The target was heat shock protein 15 from Alphaproteobacteria: MEAASAIRLDKWLFFARFFKTRSLAAKVVTDGGIRVNGQRVSKPSASVRVGDTLTFTQGHNVRVVMVRAPGERRGPASEAQALYEDRSPPPAPRDQTAPRAEPGGRPTKKARRVLDRDAGWHEAD

The starting binder was a nanobody, numbered sequentially along its chain: QLQLVESGGGLVQAGGSMRLSCAASRNIRYYDVGWHRQAPGKQRELVAKIEDTTPDYADSVKGRFTISRDNTKNTVYLQMNSLKVEDTAVYYCAAKYPFSILAYWGQGTQVTVSS

The two are predicted to dock like this:
């Protein structure tokens, strides 16, 4: 049993200082705001281990971090930064986060579903 | 910087099949992945994507195309069956981190379906 290397997802996010409170971290997890190794995770109690990659948002920025250690407490920023390796992409330019405007009339229900499905594949560079 | 390279395109008879491949330069399991296409004179459109475990398809290809990925080979696939002349386009592989609106794109591979 490797229980000593595992920690709850909400607790780790709090120790690593990505969220100010454990309750906020737990809420982000239950709201579907975290991927672990690319997979959707909704349980705040889900196990996180060294080597796992977490993807989530902070404001408008996408964070991608690899767990280096489970941590023992919420310490100062330097201790928190040692808990992970930061692999986050550069922030998106602000104007690319805005909804795309469509000229002309209101889309039909079918056209709206196509737009929603296709959204979010803008060129990164 | 994620780099993507498509292969497997070419000429195929209507009713035929073709498999496209997209080789990624980094571990693809952390990304949402998709295939898009652009026919001459038309806008690029999403064909298929995987944003977790469940594929999603454009209505025009549902039942005929299958997107998959092999995380051990860092490769994304598009299996295209029952091809129609209307499927003629340049096909692009795309990948992005979850929650991002910015994607990395391949340079595309031409698929031409003749009647």
């Amino acid at each position: 049993m490797e229980a000593a290397s595992a920690i709850r997802l909400d607790k780790w996010l709090f120790f690593a200082r990505f969220f100010k409170t454990r309750s906020l971290a737990a809420k982000v997890v239950t709201d579907g705001g975290i991927r672990v190794n690319g997979q959707r995770v909704s349980k705040p109690s889900a196990s996180v281990r060294v080597g796992d990659t977490l993807t989530f948002t902070q404001g408008h920025n996408v964070r991608v971090v690899m767990v280096r250690a489970p941590g023992e407490r919420r310490g100062p920023a330097s201790e928190a930064q040692a808990l992970y390796e930061d692999r986050s992409p550069p922030p998106a330019p602000r104007d690319q986060t805005a909804p795309r405007a469509e000229p002309g009339g209101r889309p039909t229900k079918k056209a709206r579903r196509v737009l929603d499905r296709d959204a979010g594949w803008h060129e990164a560079d | 910087q994620l780099q993507l390279v498509e292969s497997g395109g070419g000429l195929v008879q209507a009713g035929g099949s073709m498999r496209l491949s997209c080789a990624a330069s980094r571990n693809i399991r952390y990304y949402d992945v998709g295939w898009h296409r652009q026919a001459p004179g038309k806008q690029r459109e999403l064909v298929a994507k995987i944003e977790d475990t469940t594929p999603d398809y454009a209505d025009s290809v549902k039942g005929r195309f299958t997107i998959s990925r092999d995380n051990t080979k860092n490769t994304v696939y598009l299996q295209m069956n029952s091809l129609k002349v209307e499927d003629t386009a340049v096909y692009y592989c795309a990948a992005k981190y979850p929650f991002s609106i910015l994607a990395y794109w391949g340079q595309g591979t031409q698929v031409t379906v003749s009647s």

All structures and effects on binding here were predicted by a model, so they are presumably sensible estimates, but none was measured.

The first variant, p.Ile101Ser in the binder's CDR3, was about level by the score with the reference, meaning the best design so far, here the starting one. Ile101 had rested against the target's Gln96, Thr97, Gly120 and His122. Serine gave up that packing but kept the backbone-to-backbone hydrogen bond with His122, suggesting that the main chain mattered more here than the side chain. The reference stayed as it was.

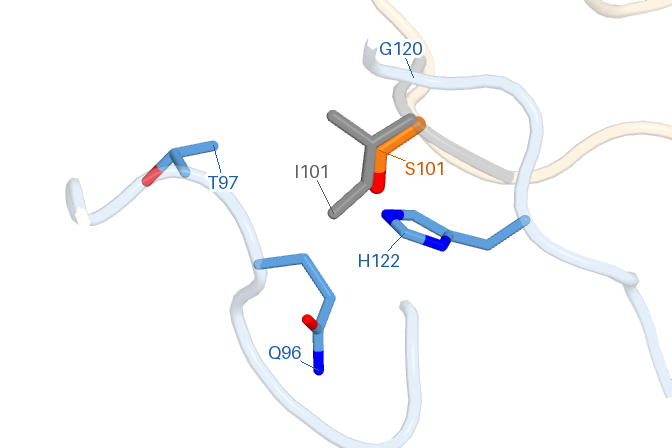
The p.Ile101Ser site, with the old side chain in gray, the new one in orange, and target Gln96, Thr97, Gly120 and His122 in blue. In every panel, a dashed line is a polar contact in that particular model; a bond that most other predictions lack is treated as absent in the text.

In CDR1, p.Tyr30Ser made little difference by the score and was not kept. The tyrosine had lain against target Asn37 and Thr53, whereas serine reached only Thr53. Binder Leu46 and Asp56 also lost touch with target Arg117, and binder Phe99 with target Ile34. The aromatic ring was apparently dispensable.

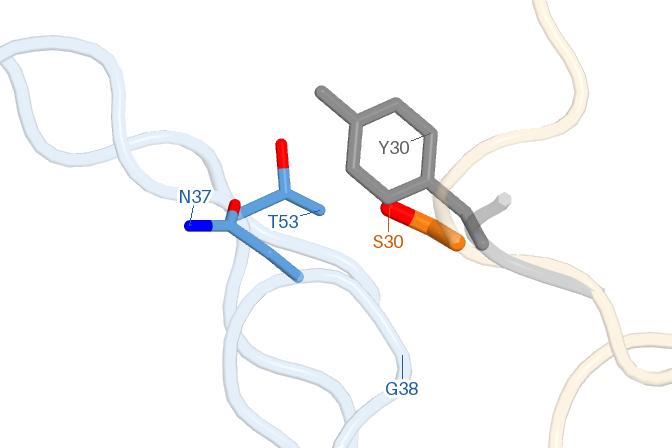
The p.Tyr30Ser mutation beside target Asn37, Gly38 and Thr53.

The CDR3 variant p.Leu102Gly was far inferior by the score and was dropped. Leucine had nestled among target Ala92, Gln96, His122 and Ala124, and with glycine the binder could not be placed reliably. Removing the side chain probably emptied that patch, and may also have loosened the loop.

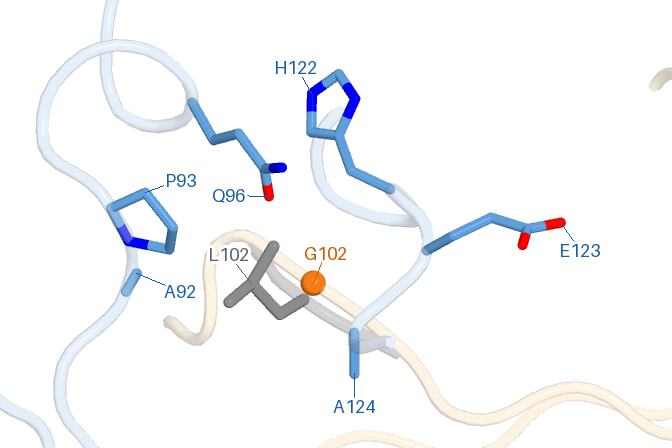
The p.Leu102Gly variant laid onto the reference pose, with target Ala92, Gln96, His122 and Ala124.

With p.Lys96Phe, also in CDR3, the design was far inferior by the score, so lysine stayed. It had leaned on target Gly120 and Trp121, while the variant gave no trustworthy complex. Lysine's flexible hydrocarbon stem can lie along an aromatic ring, and a rigid phenyl group may not have fitted the same space.

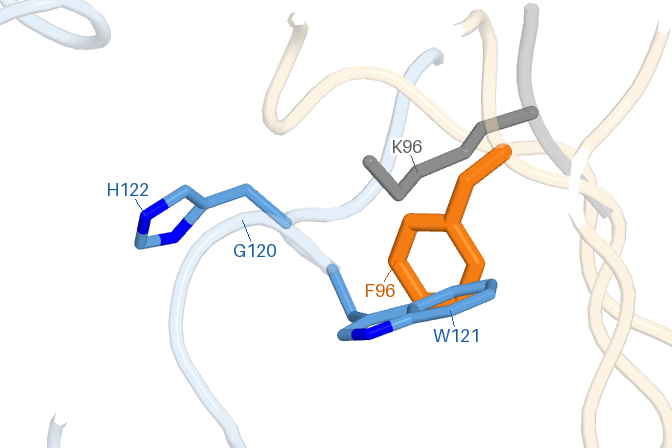
The p.Lys96Phe variant overlaid on the reference pose, near target Gly120, Trp121 and His122.

Further along the loop, p.Pro98Met proved far inferior by the score and was set aside. Proline had sat against target Arg35 and Thr55, and methionine left the binding mode uncertain. Because proline restricts the backbone, it plausibly shaped CDR3 as well as supplying a compact contact.

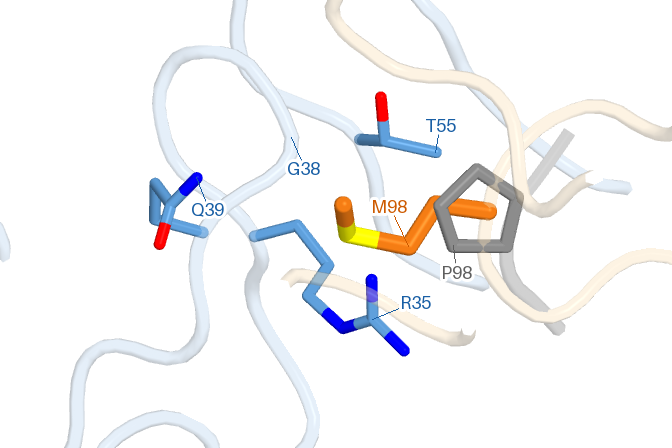
The p.Pro98Met variant placed on the reference pose, beside target Arg35 and Thr55.

Next came p.Leu102Lys, far inferior by the score and not retained. Of leucine's target partners, lysine kept Ala92, lost Gln96, His122 and Ala124, and met Glu123 instead. New contacts elsewhere, including a hydrogen bond from binder Tyr30 to target Thr53, came with further losses: binder Phe99 left target Thr55, and binder Ile101 no longer packed against target Gln96 or His122. Together with the glycine result, this suggested that position 102 needed nonpolar bulk.

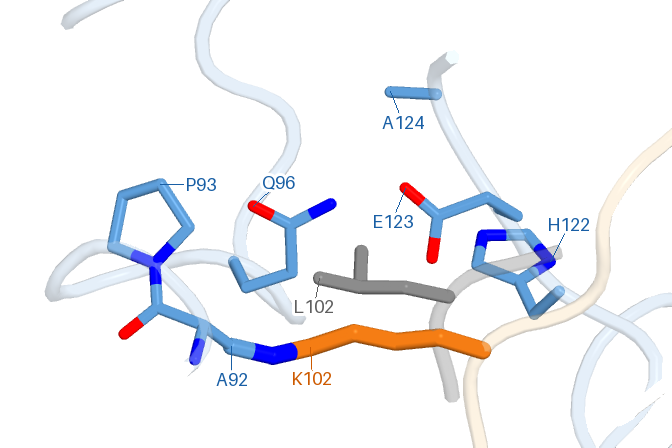
The p.Leu102Lys mutation among target Ala92, Gln96, His122, Glu123 and Ala124.

In CDR2, p.Asp56Tyr was far inferior by the score, and aspartate remained. It had lain against target Arg117, whereas the tyrosine variant had no dependable placement. A small acidic group may have suited that positively charged neighbor better than a large ring, although no salt bridge had been modelled there.

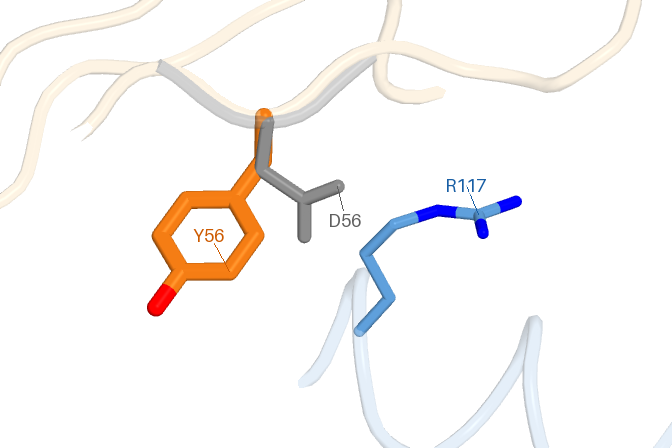
The p.Asp56Tyr variant laid onto the reference pose, next to target Arg117.

The CDR3 mutation p.Phe99Trp was superior by the score and gave a new reference. Tryptophan covered the same target residues as phenylalanine: Gly33, Ile34, Arg35, Thr55, Phe56 and Thr57. Nearby, binder Ile101 gained a contact with target Ala92. The larger indole probably filled this surface between loop and strand more completely.

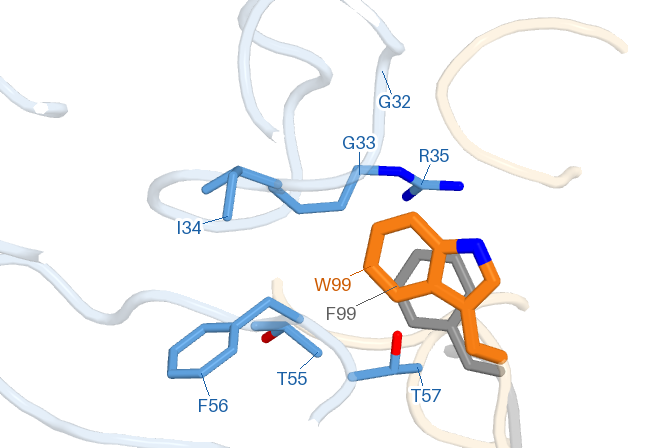
The p.Phe99Trp mutation against target Gly32 to Arg35 and Thr55 to Thr57.

At the same position, p.Trp99Pro was far inferior by the score, so tryptophan stayed. With the ring that had spanned target Gly33 to Arg35 and Thr55 to Thr57 gone, no convincing complex emerged. Proline presumably offered too little surface, and its backbone constraint may have added to the cost.

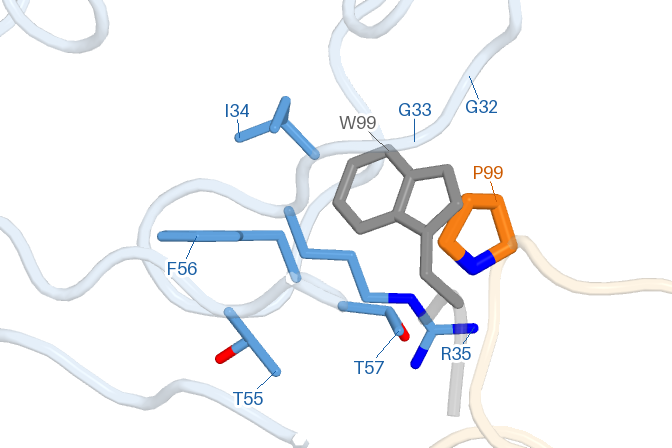
The p.Trp99Pro mutation with target Gly32 to Arg35 and Thr55 to Thr57.

Another CDR3 variant, p.Tyr97Asn, came out far inferior by the score and was discarded. Tyrosine had pressed against target Val64 and Pro89, and asparagine left the binder's position unresolved. Those nonpolar partners suit an aromatic ring, which a short polar amide was unlikely to replace.

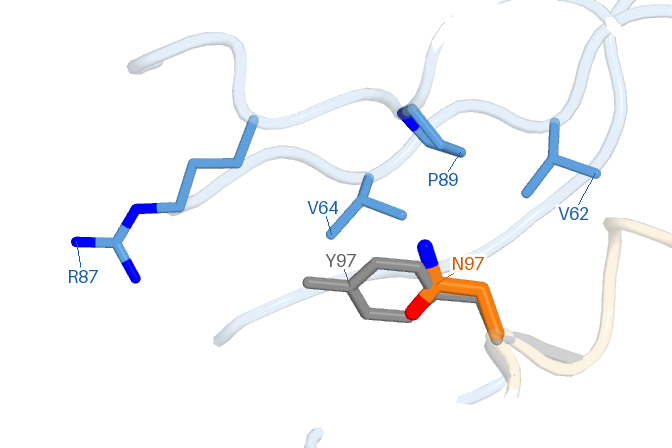
The p.Tyr97Asn variant overlaid on the reference pose, with target Val62, Val64, Arg87 and Pro89.

The variant p.Pro55Gly, in CDR2, was superior by the score and became the reference, carrying Trp99 with it. Neither proline nor glycine made a lasting contact with the target. However, binder Glu51 gained a salt bridge and a backbone hydrogen bond to target Arg40, and target Trp121 exchanged its contact with binder Lys49 for one with Leu46. The benefit therefore seemed indirect, perhaps because a freer backbone let CDR2 settle differently.

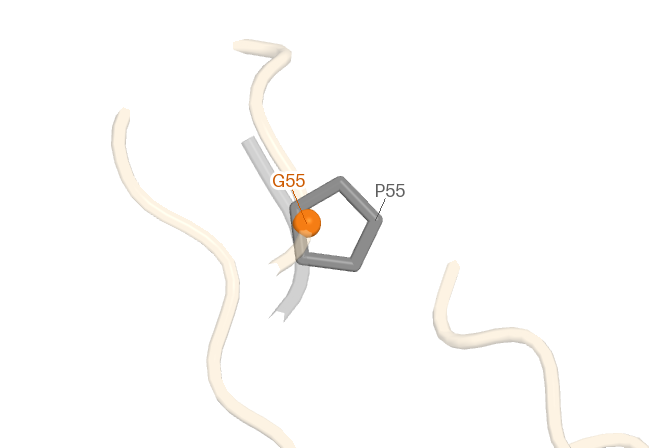
The p.Pro55Gly site, with no target residue close enough to be drawn.

On this background, p.Ile101Ser was roughly tied with the reference by the score and was not adopted. Isoleucine had touched target Ala92, Gln96, Thr97, Gly120 and His122, while serine packed only against Gly120. As before, the main-chain hydrogen bond with His122 survived.

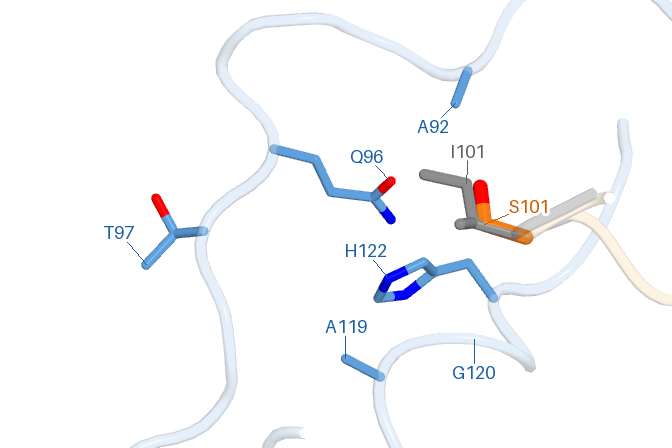
The p.Ile101Ser mutation among target Ala92, Gln96, Thr97, Gly120 and His122.

Back in CDR2, p.Glu51Trp was far inferior by the score, and glutamate was retained. It had held target Arg40 through a salt bridge and a backbone hydrogen bond, but the tryptophan variant could not be positioned with confidence. Losing the charge pair was a likely cause, possibly compounded by crowding from the indole.

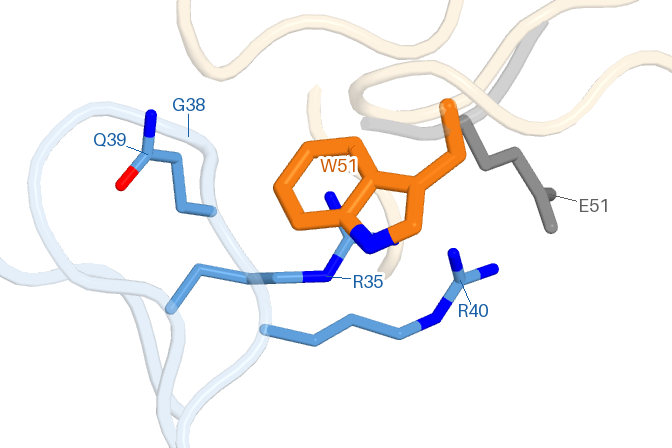
The p.Glu51Trp variant placed on the reference pose, near target Arg35, Gly38, Gln39 and Arg40.

The mutation p.Ile101Leu left the design essentially unchanged by the score, and the reference stood. Leucine kept the packing against target Ala92 and Gly120 and the backbone bond with His122. It shed isoleucine's packing against Gln96, Thr97 and His122 at no evident cost.

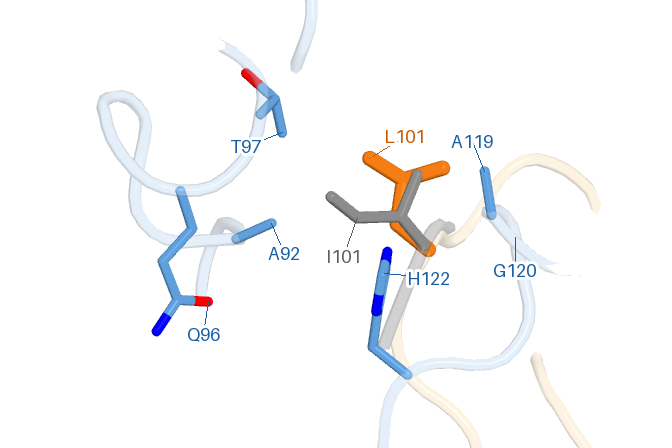
The p.Ile101Leu mutation beside target Ala92, Gln96, Thr97, Gly120 and His122.

Then p.Ile101Thr was comparable to the reference by the score, so isoleucine stayed. Like serine, threonine retained only the contact with target Gly120 and the backbone bond with His122. Small polar and larger nonpolar residues had all served about equally, consistent with a position that worked mainly through its backbone.

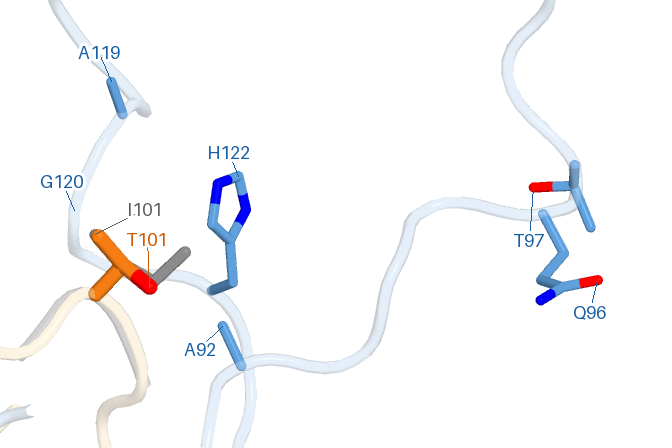
The p.Ile101Thr mutation with target Ala92, Gln96, Thr97, Gly120 and His122.

In CDR1, p.Tyr30Leu was superior by the score, and it joined Gly55 and Trp99 in the reference. Leucine lay against target Asn37 and Thr53 just as tyrosine had, so the contacts alone did not explain the gain. Since serine had been neutral on an earlier background, one possibility was that a medium nonpolar side chain fitted more neatly than either a large ring or a small polar group.

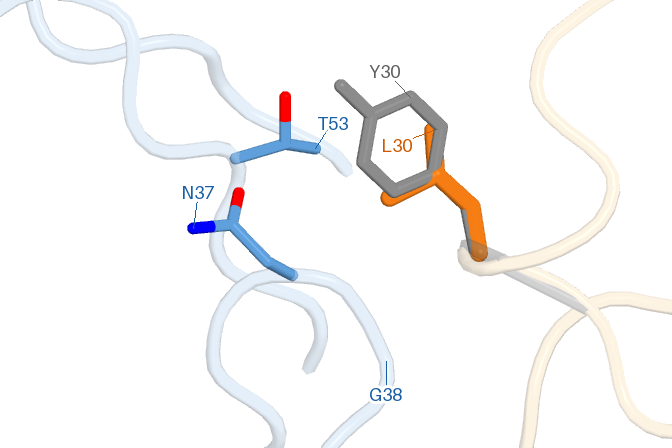
The p.Tyr30Leu mutation beside target Asn37, Gly38 and Thr53.

The CDR2 variant p.Asp52Trp was inferior by the score and went no further. Aspartate had contacted target Gln39 and Arg40 and hydrogen-bonded to the Arg40 backbone. Tryptophan lay against Gly38 and Gln39 instead, and binder Glu51 and Thr54 lost their hydrogen bonds to Arg40 too. The new packing apparently could not make up for that polar network.

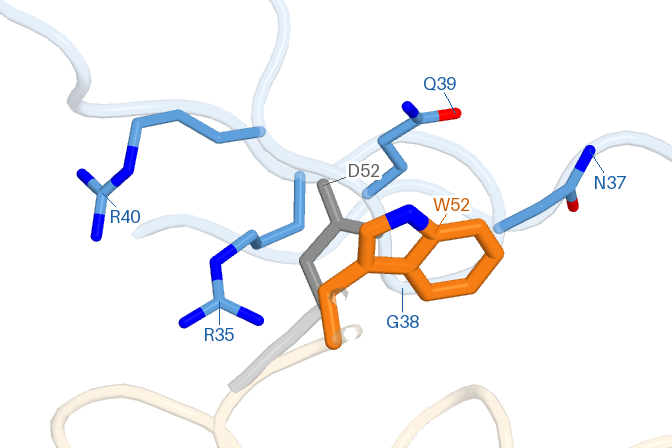
The p.Asp52Trp mutation near target Gly38, Gln39 and Arg40.

At the base of CDR3, p.Ala94Phe was far inferior by the score and was rejected. Alanine had touched target Trp121, but phenylalanine found no stable partner, and the binder shifted on the target. Framework residues His36 and Leu46 also lost Trp121. New polar contacts, including a salt bridge from binder Asp52 to target Arg40, did not compensate. Alanine's small size had probably left room for the target's tryptophan.

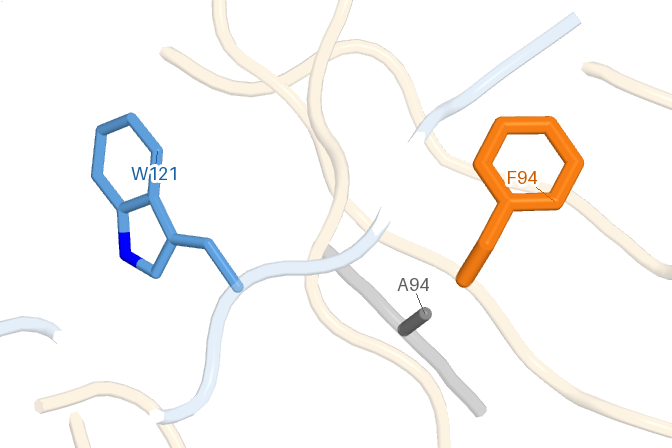
The p.Ala94Phe mutation next to target Trp121.

With p.Trp99Arg, the design was far inferior by the score, and the reference held. Where tryptophan had spread across target Gly33 to Arg35 and Thr55 to Thr57, arginine only grazed Gly32, Gly33, Thr57 and Val62, although binder Tyr97 picked up target Thr55. Like the proline result, this pointed to a need for a broad aromatic face. A positive charge near target Arg35 may also have been unfavorable.

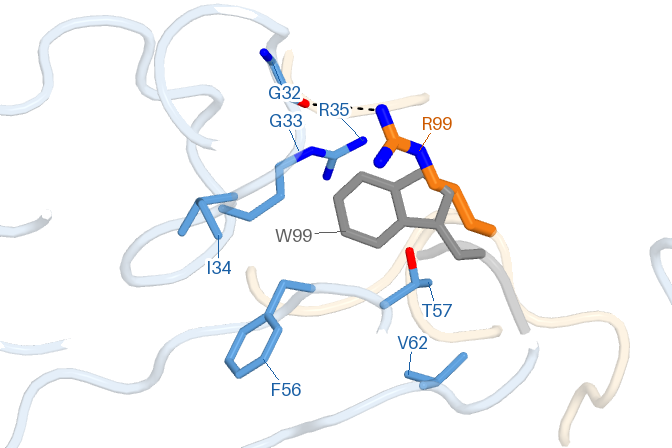
The p.Trp99Arg mutation with target Gly32, Gly33, Arg35, Thr57 and Val62.

The best design overall was p.Tyr30Leu/p.Pro55Gly/p.Phe99Trp. It was far superior to the starting nanobody by the score, and its interface was predicted with confidence.

Its sequence was: QLQLVESGGGLVQAGGSMRLSCAASRNIRLYDVGWHRQAPGKQRELVAKIEDTTGDYADSVKGRFTISRDNTKNTVYLQMNSLKVEDTAVYYCAAKYPWSILAYWGQGTQVTVSS

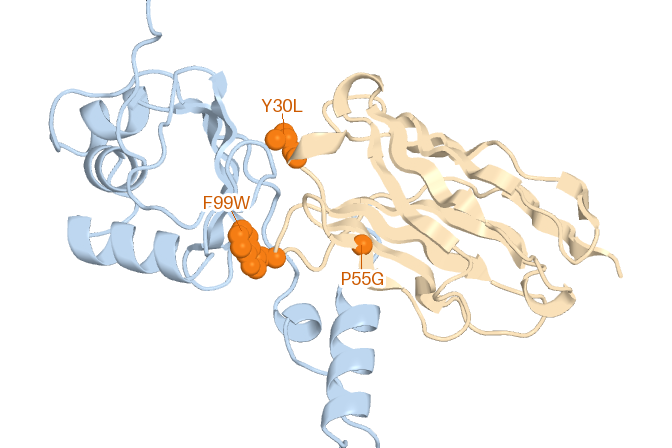
The whole final complex, with the target in pale blue, the binder in pale orange and the side chains changed by p.Tyr30Leu/p.Pro55Gly/p.Phe99Trp as orange spheres.

So what did this target want from a binder? The predictions favored a CDR3 rich in aromatic and nonpolar surface. That meant a broad ring at position 99, with tryptophan the best tried, over target Gly33 to Arg35 and Thr55 to Thr57. Around it, they favored an aromatic Tyr97 against target Val64 and Pro89, a compact Pro98 against Arg35 and Thr55, and a nonpolar Leu102 against Ala92, His122 and Ala124.

They also favored room for target Trp121, which lay among the binder's small Ala94, flexible Lys96 and framework His36, Leu46 and Trp105. Beside it, binder residues 101 and 103 paired backbone to backbone with target His122, and 103 also with Ala124, while the side chain at 101 could vary. In CDR2, the preference was for acidic Glu51 and Asp52 facing target Arg40, with glycine at 55, and in CDR1 it was for leucine at 30.

For predicted binding, the things to avoid were large rings at binder positions 51, 52, 56, 94 and 96, loss of the rings at 97, 98 and 99, and glycine or a positive charge in place of Leu102.